Side-chain swaps in a minibinder against a methyltransferase

The starting design is a 63-residue minibinder that pairs its first strand with a strand of the target, a methyltransferase, and rests its first helix on the adjoining surface.

Target sequence: MIADDATTTPSAEPPAEPPAAMWPDLRRLAHDARGFMPVEEGDLLHAEARGRAPHGPLLEVGTWCGKSAVYLGAAVRAAREAGAPDAVVFTIDHHRGSEENQPGWEYHDPTLVDPHAGRIDTLPFFRRTMVDAGMEDEVVAIVGRAPLVARWWRTPLSMLFVDGGHTDEHVTNDYLGFGRWVAPGGSLVFHDVFEHPEDGGQAPWRCYRRALESGCWGQTHELGSMRILRRVRGEAGDSVAGRWRPEIRPRPHHAPR

Starting binder: MIRVYFRPGRHRDLVPALFGDDDLDSDAARALRALIERAEAEQPGEVVELDVTELFERYGRPR

In silico complex, binder last:
């Protein structure tokens, strides 16, 4: 055996590890699930979620047919196996599609129409994806309108993935309603960020810019249409609507612990 | 309407996530646990579907 073989000499800087820790069959299932997300963006989503899952719940707003939920669920499983048994991901989707998914709009997929009701219904596709991926233990799926759930949400999040409706109203409501719950050091992920209208609708880009301008977030990654921010100012529950500043509140009847 | 799909376990304490109330002995928490226990009894070991709309209407706290 050659004692000074170059293969035993460490490289000065190994390349960034891909999310190879995601099990290859789950990665393939995620890639094959209906929906659009380049595999590189899915890998980035998984890697970020893997780092965050030990620190608190993950939340995805907009899960469609479950593609991203497989990436997130695999991160939860990895965290549980590494000693964080309480790791979990919540998903929120009403499963009726956003406006751009309806007949006559750019992203309409007629194969998602329930032939009995004549309307989009992604829930059966989502549930099949969860069964096929074996993710029903890692994923808690909330089927309902995100603004309604946001009215009561108060659980600090280690990660929020905003991937729901693509109007300004939808993206803004998801950001304001759930983004405030991202704990310090927790992640805020936007998908479908298109600065230029020829590439896609700009509502996620406008909300992403609003988040940056608030001063609450620092960007850590940019890949394709995906942006990852980390919370650098404020506590979970503090507004993220405008320029960051500490809120002044009356002391509650029962002091928080 | 809000429905939740999950396999029961520690996730049965969804009240903090849905209602922002960490009091596990609250009326909302007890009502949610009763729904989960009933669903588990009907489908042991399975993913359950819970309709939590009435809980939201009864115990939800606006922000």
């Amino acid at each position: 055996m050659i004692a000074d073989d170059a293969t035993t000499t460490p490289s000065a800087e190994p390349p960034a590890e891909p999310p190879a820790a995601m099990w290859p069959d789950l990665r393939r299932l995620a890639h094959d699930a209906r929906g659009f997300m380049p595999v590189e963006e899915g890998d980035l989503l998984h890697a970020e979620a893997r780092g965050r899952a030990p620190h608190g719940p993950l939340l995805e707003v907009g899960t469609w047919c479950g593609k991203s939920a497989v990436y997130l669920g695999a991160a939860v499983r990895a965290a549980r196996e590494a000693g964080a048994p309480d790791a979990v991901v919540f998903t929120i989707d009403h499963h009726r599609g956003s406006e751009e998914n309806q007949p006559g709009w750019e992203y309409h997929d007629p194969t998602l129409v329930d032939p009995h009701a004549g309307r989009i219904d992604t829930l059966p596709f989502f549930r099949r994806t969860m069964v096929d991926a074996g993710m029903e233990d890692e994923v808690v799926a909330i089927v309902g309108r995100a603004p309604l759930v946001a009215r009561w949400w108060r659980t600090p999040l280690s990660m929020l993935f905003v991937d729901g409706g693509h109007t300004d109203e939808h993206v803004t409501n998801d950001y304001l309603g759930f983004g405030r719950w991202v704990a310090p050091g927790g992640s805020l992920v936007f998908h479908d960020v298109f600065e230029h209208p020829e590439d896609g609708g700009q509502a996620p880009w406008r909300c992403y810019r609003r988040a940056l301008e608030s001063g609450c977030w620092g960007q850590t990654h940019e890949l394709g249409s995906m942006r990852i921010l980390r919370r650098v100012r404020g506590e979970a529950g503090d507004s993220v609507a405008g320029r960051w500043r500490p809120e002044i509140r009356p002391r509650p009847h029962h002091a928080p612990r | 309407m809000i429905r939740v799909y999950f396999r029961p376990g520690r996730h049965r304490d969804l009240v903090p996530a849905l209602f922002g109330d960490d009091d596990l002995d609250s009326d909302a928490a007890r009502a949610l646990r009763a729904l989960i226990e009933r669903a588990e009894a009907e489908q042991p070991g399975e993913v359950v579907e819970l309709d939590v709309t009435e809980l939201f209407e009864r115990y939800g706290r606006p922000r």

Binder R3 and Y5 form backbone hydrogen bonds with target V143 and A141, and binder R7 forms salt bridges with target E136 and D137. Binder A17 and F56 lie against target F90 and W152. Throughout, residues numbered 80 or higher are the target's, and the rest are the binder's. All structures and binding changes come from computational prediction, not measurement.

(1) The predicted verdict on R to M at position 7 with L to S at position 18 is much worse binding. The variant cannot be placed reliably on the target. Methionine cannot replace R7's salt bridges, and serine removes a hydrophobic side chain near target I142, W152 and W153, so either swap could be responsible. The starting sequence remains the working design.

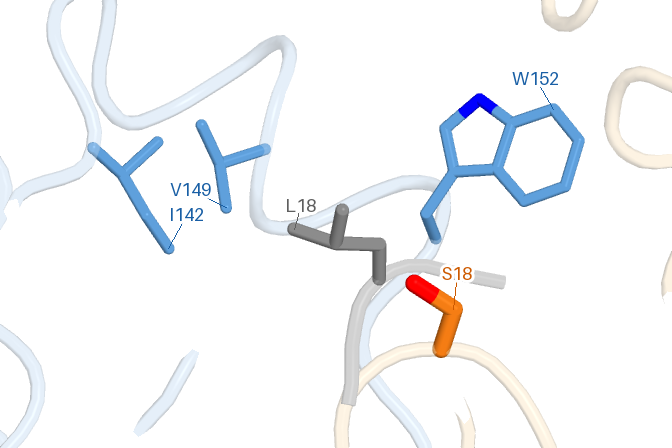
L to S at position 18 near target I142, V149 and W152, with the old side chain gray, the new one orange and target residues blue. Each close-up shows one of several predicted models, with close polar atoms joined by dashes; the text counts only contacts that most of the models share.

(2) With R to K at position 3, Y to A at position 5 and F to P at position 6, the design is a far weaker predicted binder. No dependable pose emerges. The swaps remove the rings that met target L123, R127, V143 and V140, and proline may also distort the pairing strand.

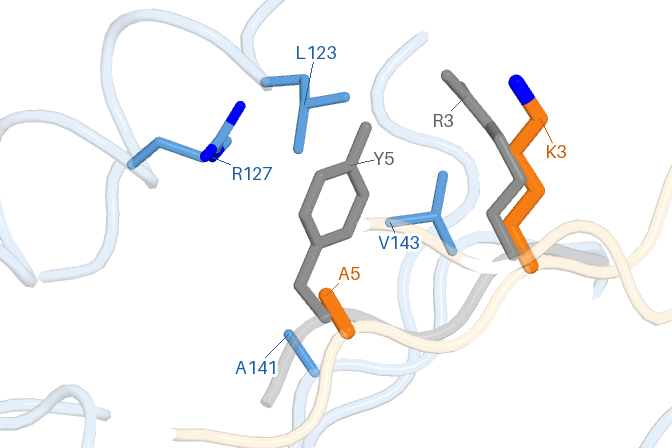
R to K at position 3 and Y to A at position 5, laid onto the earlier pose, with target L123, R127, A141 and V143.

(3) Carrying R to L at position 3 and F to Y at position 56, the binder is essentially unchanged in predicted binding. L3 loses side-chain contact with target V143 but keeps the backbone bond, and Y56 meets target W152 as phenylalanine did. These retained contacts seem sufficient. Neither swap is kept.

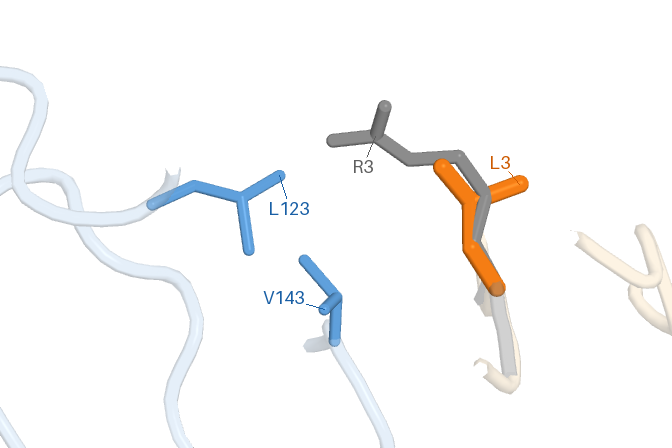
R to L at position 3, with target L123 and V143.

(4) The variant with I to F at position 2 and R to I at position 3 is predicted to bind better, and becomes the working design. The larger F2 reaches target V149 as well as L148, while I3 preserves the backbone bond to V143. Binder Y5 trades L123 and V143 for F126, A141 and a hydrogen bond to E136. Broader hydrophobic coverage may help, though neither swap is tested alone.

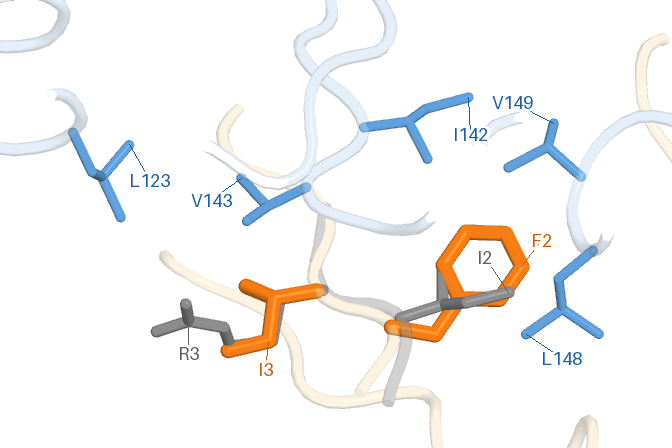
I to F at position 2 and R to I at position 3, with target V143, L148 and V149.

(5) Swapping P to R at positions 16 and 62 is roughly neutral for modelled binding. Position 16 loses its backbone hydrogen bond to target T155. R62 gains contact with target W152 but approaches the similarly charged R154, so gains and costs may cancel. The working design stands.

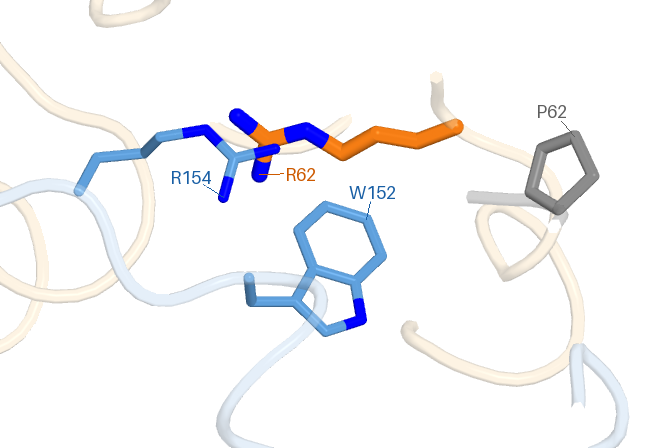
P to R at position 62, with the old binder laid onto the new pose beside target W152 and R154.

(6) For V to P at position 47 with F to L at position 56, the computed verdict is much worse binding. L56 still meets target W152, whereas P47 only grazes E136, where valine sat snugly. Binder L18 also loses target W153. Proline may reshape its loop and unsettle the fit.

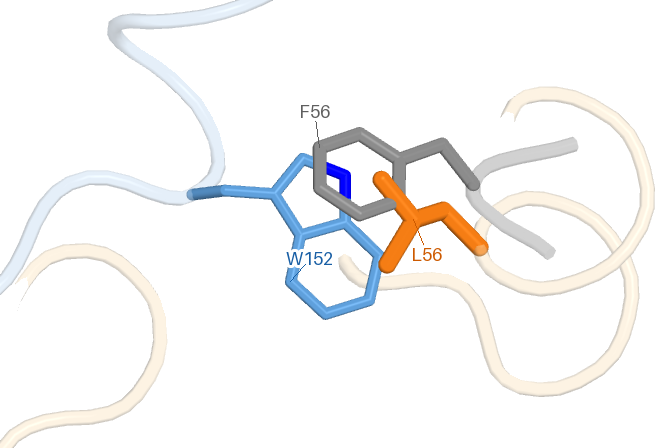
F to L at position 56, with target W152.

(7) With F to L at position 56 and P to R at position 62, the variant is predicted to bind about as well as the working design, and is not kept. Leucine maintains the contact with target W152, and R62 finds no lasting partner. Position 56 apparently needs no ring, which points to P47 as the likelier problem in variant 6.

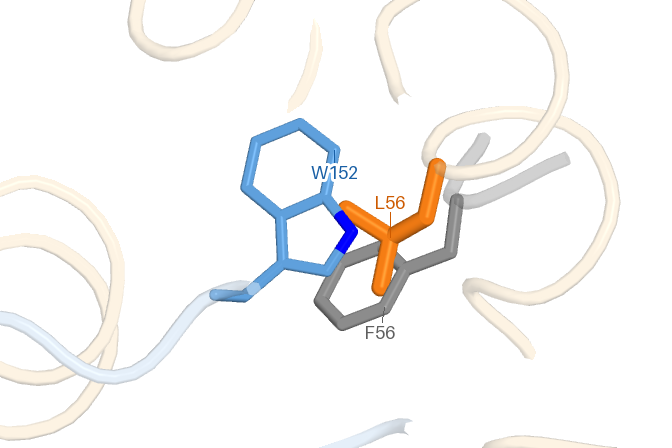
F to L at position 56, beside target W152.

(8) Carrying I to E at position 3 and L to T at position 18, the binder is severely impaired in predicted binding. Its placement becomes uncertain. Threonine is shorter and more polar than the leucine that lay against target W152 and W153, and glutamate puts a charge near the hydrophobic V143. Both may suit this surface poorly.

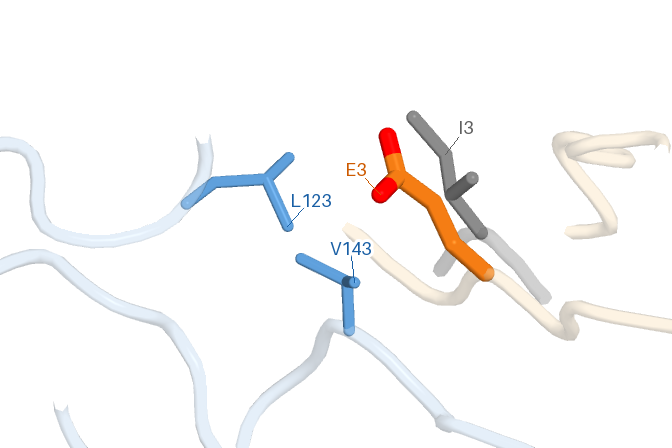
I to E at position 3, laid onto the earlier pose, with target L123 and V143.

(9) The variant with Y to T at position 5 and P to F at position 16 is expected to bind far worse. T5 keeps the backbone bond to target A141 but loses tyrosine's contacts with F126, R127, M130 and E136. F16 leans on target T155 without the former hydrogen bond. As in variant 2, losing the Y5 ring is a plausible cause.

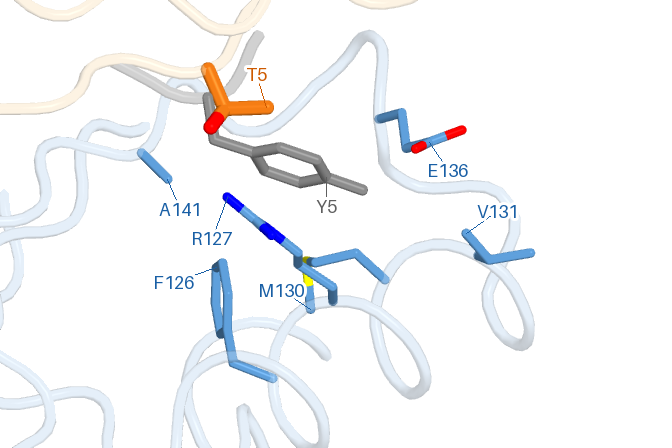
Y to T at position 5, with target F126, R127, M130, E136 and A141.

(10) Together, V to T at position 4, E to D at position 49 and R to Q at position 61 are a large loss for predicted binding. T4 gains a backbone bond to target A141, D49 keeps the salt bridge to R127, and Q61 loosens contact with R154. These modest changes do not readily explain the drop, although binder F6 and D13 also lose target V140 and F90.

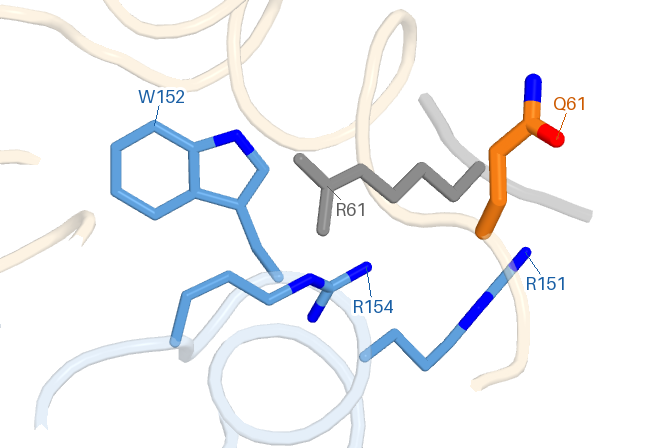
R to Q at position 61, with target R151, W152 and R154.

(11) The modelled verdict on F to M at position 19 with V to I at position 47 is worse binding. M19 still meets target W152 and I47 still meets E136, while binder Y5 shifts back toward L123 and V143. The contacts leave the decline unexplained.

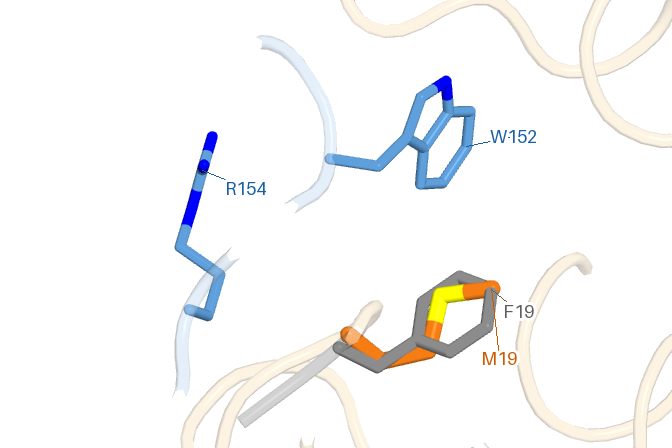
F to M at position 19, with target W152 and R154.

(12) With L to H at position 14 and L to F at position 18, the design is a weaker predicted binder. H14 replaces a loosely engaged leucine, touching target V88 and F90 and hydrogen bonding to the D86 backbone. F18 keeps target W153 and exchanges W152 for I142 and a backbone bond to R154. Despite the added contacts, the rigid rings may fit less comfortably than leucine.

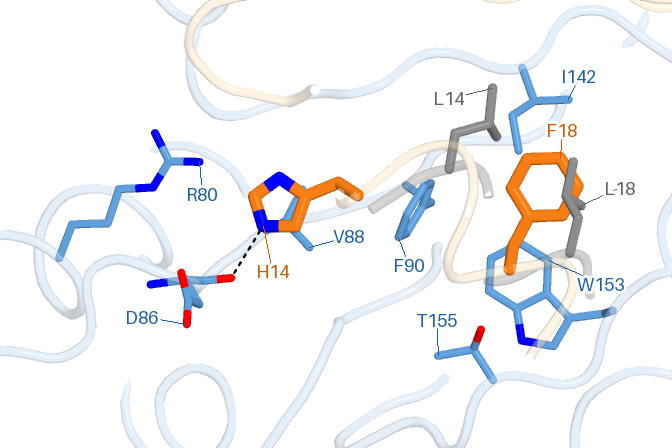
L to H at position 14 and L to F at position 18, with target D86, V88, F90, I142 and W153.

(13) Carrying D to Q at position 13, P to R at position 16 and F to L at position 56, the binder is improved in predicted binding and becomes the working design. Q13 keeps target V88, leaves F90 and hydrogen bonds to the D86 backbone. R16 gives up the T155 bond, and L56 retains W152. Glutamine offers a hydrogen-bond donor and removes a negative charge near D86. Since the other swaps appeared in neutral variants, this may explain the gain, but it is not isolated.

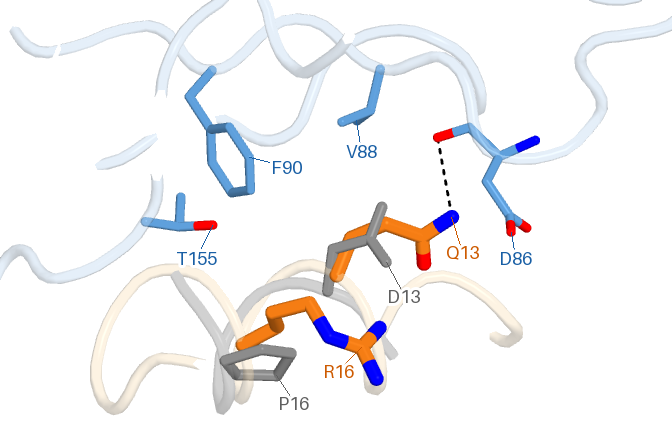
D to Q at position 13 and P to R at position 16, with target D86, V88, F90 and T155.

(14) The variant with F to I at position 2 and F to W at position 19 is computed to bind better, and both swaps carry forward. I2 keeps target L148 and V149 but loses I142, while W19 leaves W152 and only brushes R154. Binder R61 and R63 gain backbone hydrogen bonds to target R154 and R151, so the benefit may come indirectly from a resettled tail.

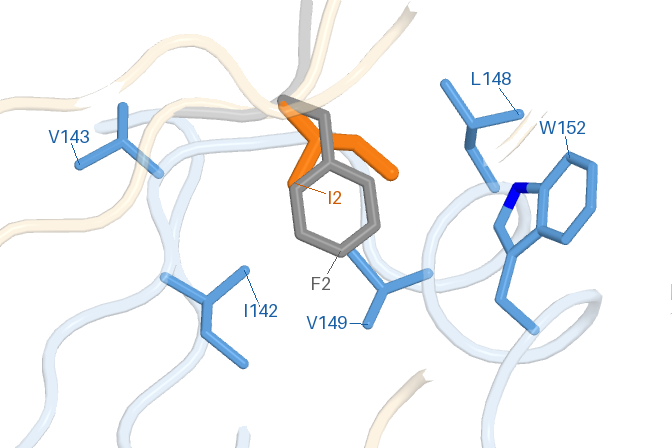
F to I at position 2, with target I142, L148 and V149.

(15) Combining L to M at position 18 with L to I at position 56 is a large loss for expected binding. M18 no longer reaches target W153, and binder R63 loses its bond to R151, although I56 stays on W152. Hydrophobic character alone seems insufficient, and shape may matter at either position.

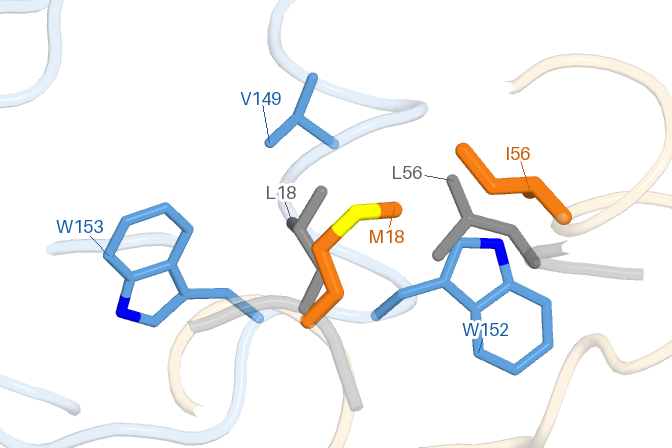
L to M at position 18 and L to I at position 56, with target V149, W152 and W153.

(16) For F to D at position 6 with L to I at position 18, the predicted verdict is much worse binding. No reliable complex is found. Aspartate puts a charge where a ring covered target V140, and isoleucine, branching closer to the helix backbone, may fit W153 less well than leucine.

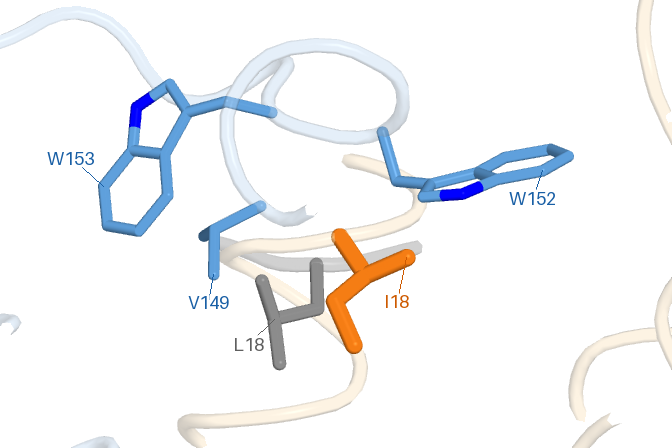
L to I at position 18, with target V149, W152 and W153.

(17) With I to R at position 3, R to P at position 16 and P to R at position 62, the design is a far weaker modelled binder. R3 regains side-chain contact with target V143, and P16 its bond to T155, so lost contacts offer no explanation. R62 stays on target W152 but lies near R151, where repulsion may contribute.

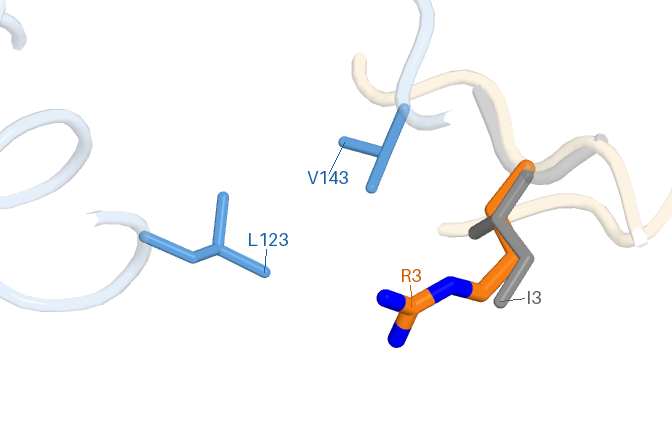
I to R at position 3, with target L123 and V143.

(18) Carrying L to V at position 14, A to Q at position 17 and R to W at position 63, the binder is greatly impaired in predicted binding. V14 remains peripheral, and Q17 keeps target F90 and W153 but shifts its backbone bond from R154 to T155. W63 rests against target R151 and R180, giving up W181 and the R151 backbone bond. Binder R10 and Q13 also lose contacts, suggesting a disturbed helix as well as a disturbed tail.

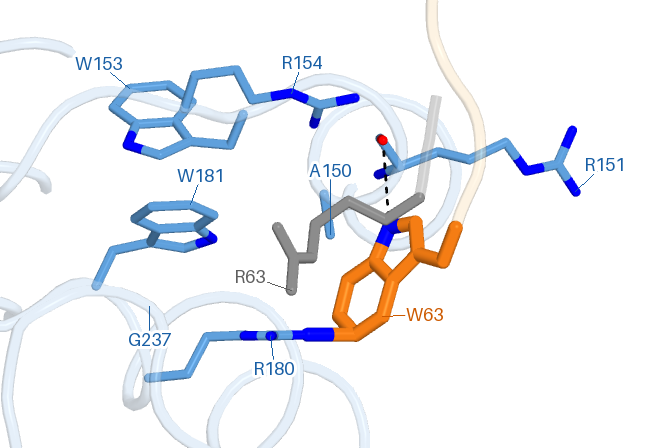
R to W at position 63, with target R151, R154, R180 and W181.

The best design is variant 14, which is predicted to bind far better than the start. It differs from the start by I3, Q13, R16, W19 and L56.

Final binder: MIIVYFRPGRHRQLVRALWGDDDLDSDAARALRALIERAEAEQPGEVVELDVTELLERYGRPR

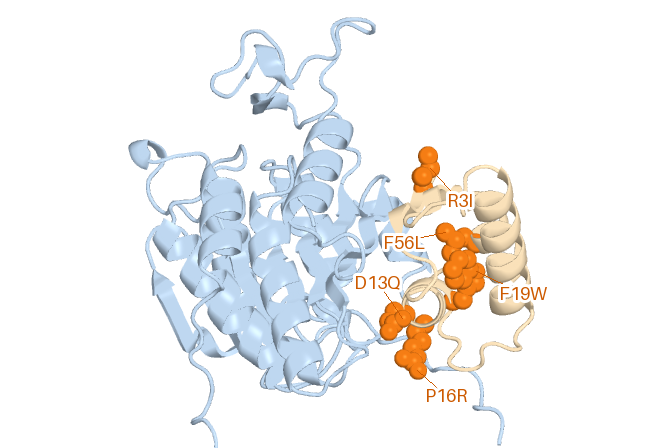
The final complex, with the target pale blue, the binder pale orange and side chains that differ from the start as orange spheres.

The predictions favor a binder strand paired with target A141 and V143, with aromatic Y5 against L123 and R127 and F6 against V140. They also favor hydrophobic residues at positions 2 to 4, near target I142, L148 and V149. In the best design, binder R7 and R10 complement the acidic E136 and D137.

On the first helix, the favored combination is a neutral hydrogen-bond donor at position 13, leucine at 14, a small residue at 17, leucine at 18 against target W153, and tryptophan at 19. Position 56 can cover target W152 with leucine or an aromatic ring, while the tail backbone bonds to R151 and R154.

Because swaps always come in groups, these preferences are inferences. The most consistent warning is against replacing L18, since every variant that does so lowers predicted binding. The predictions also discourage removing the rings at positions 5 and 6, adding acidic residues to the pairing strand, and placing proline at position 6 or 47.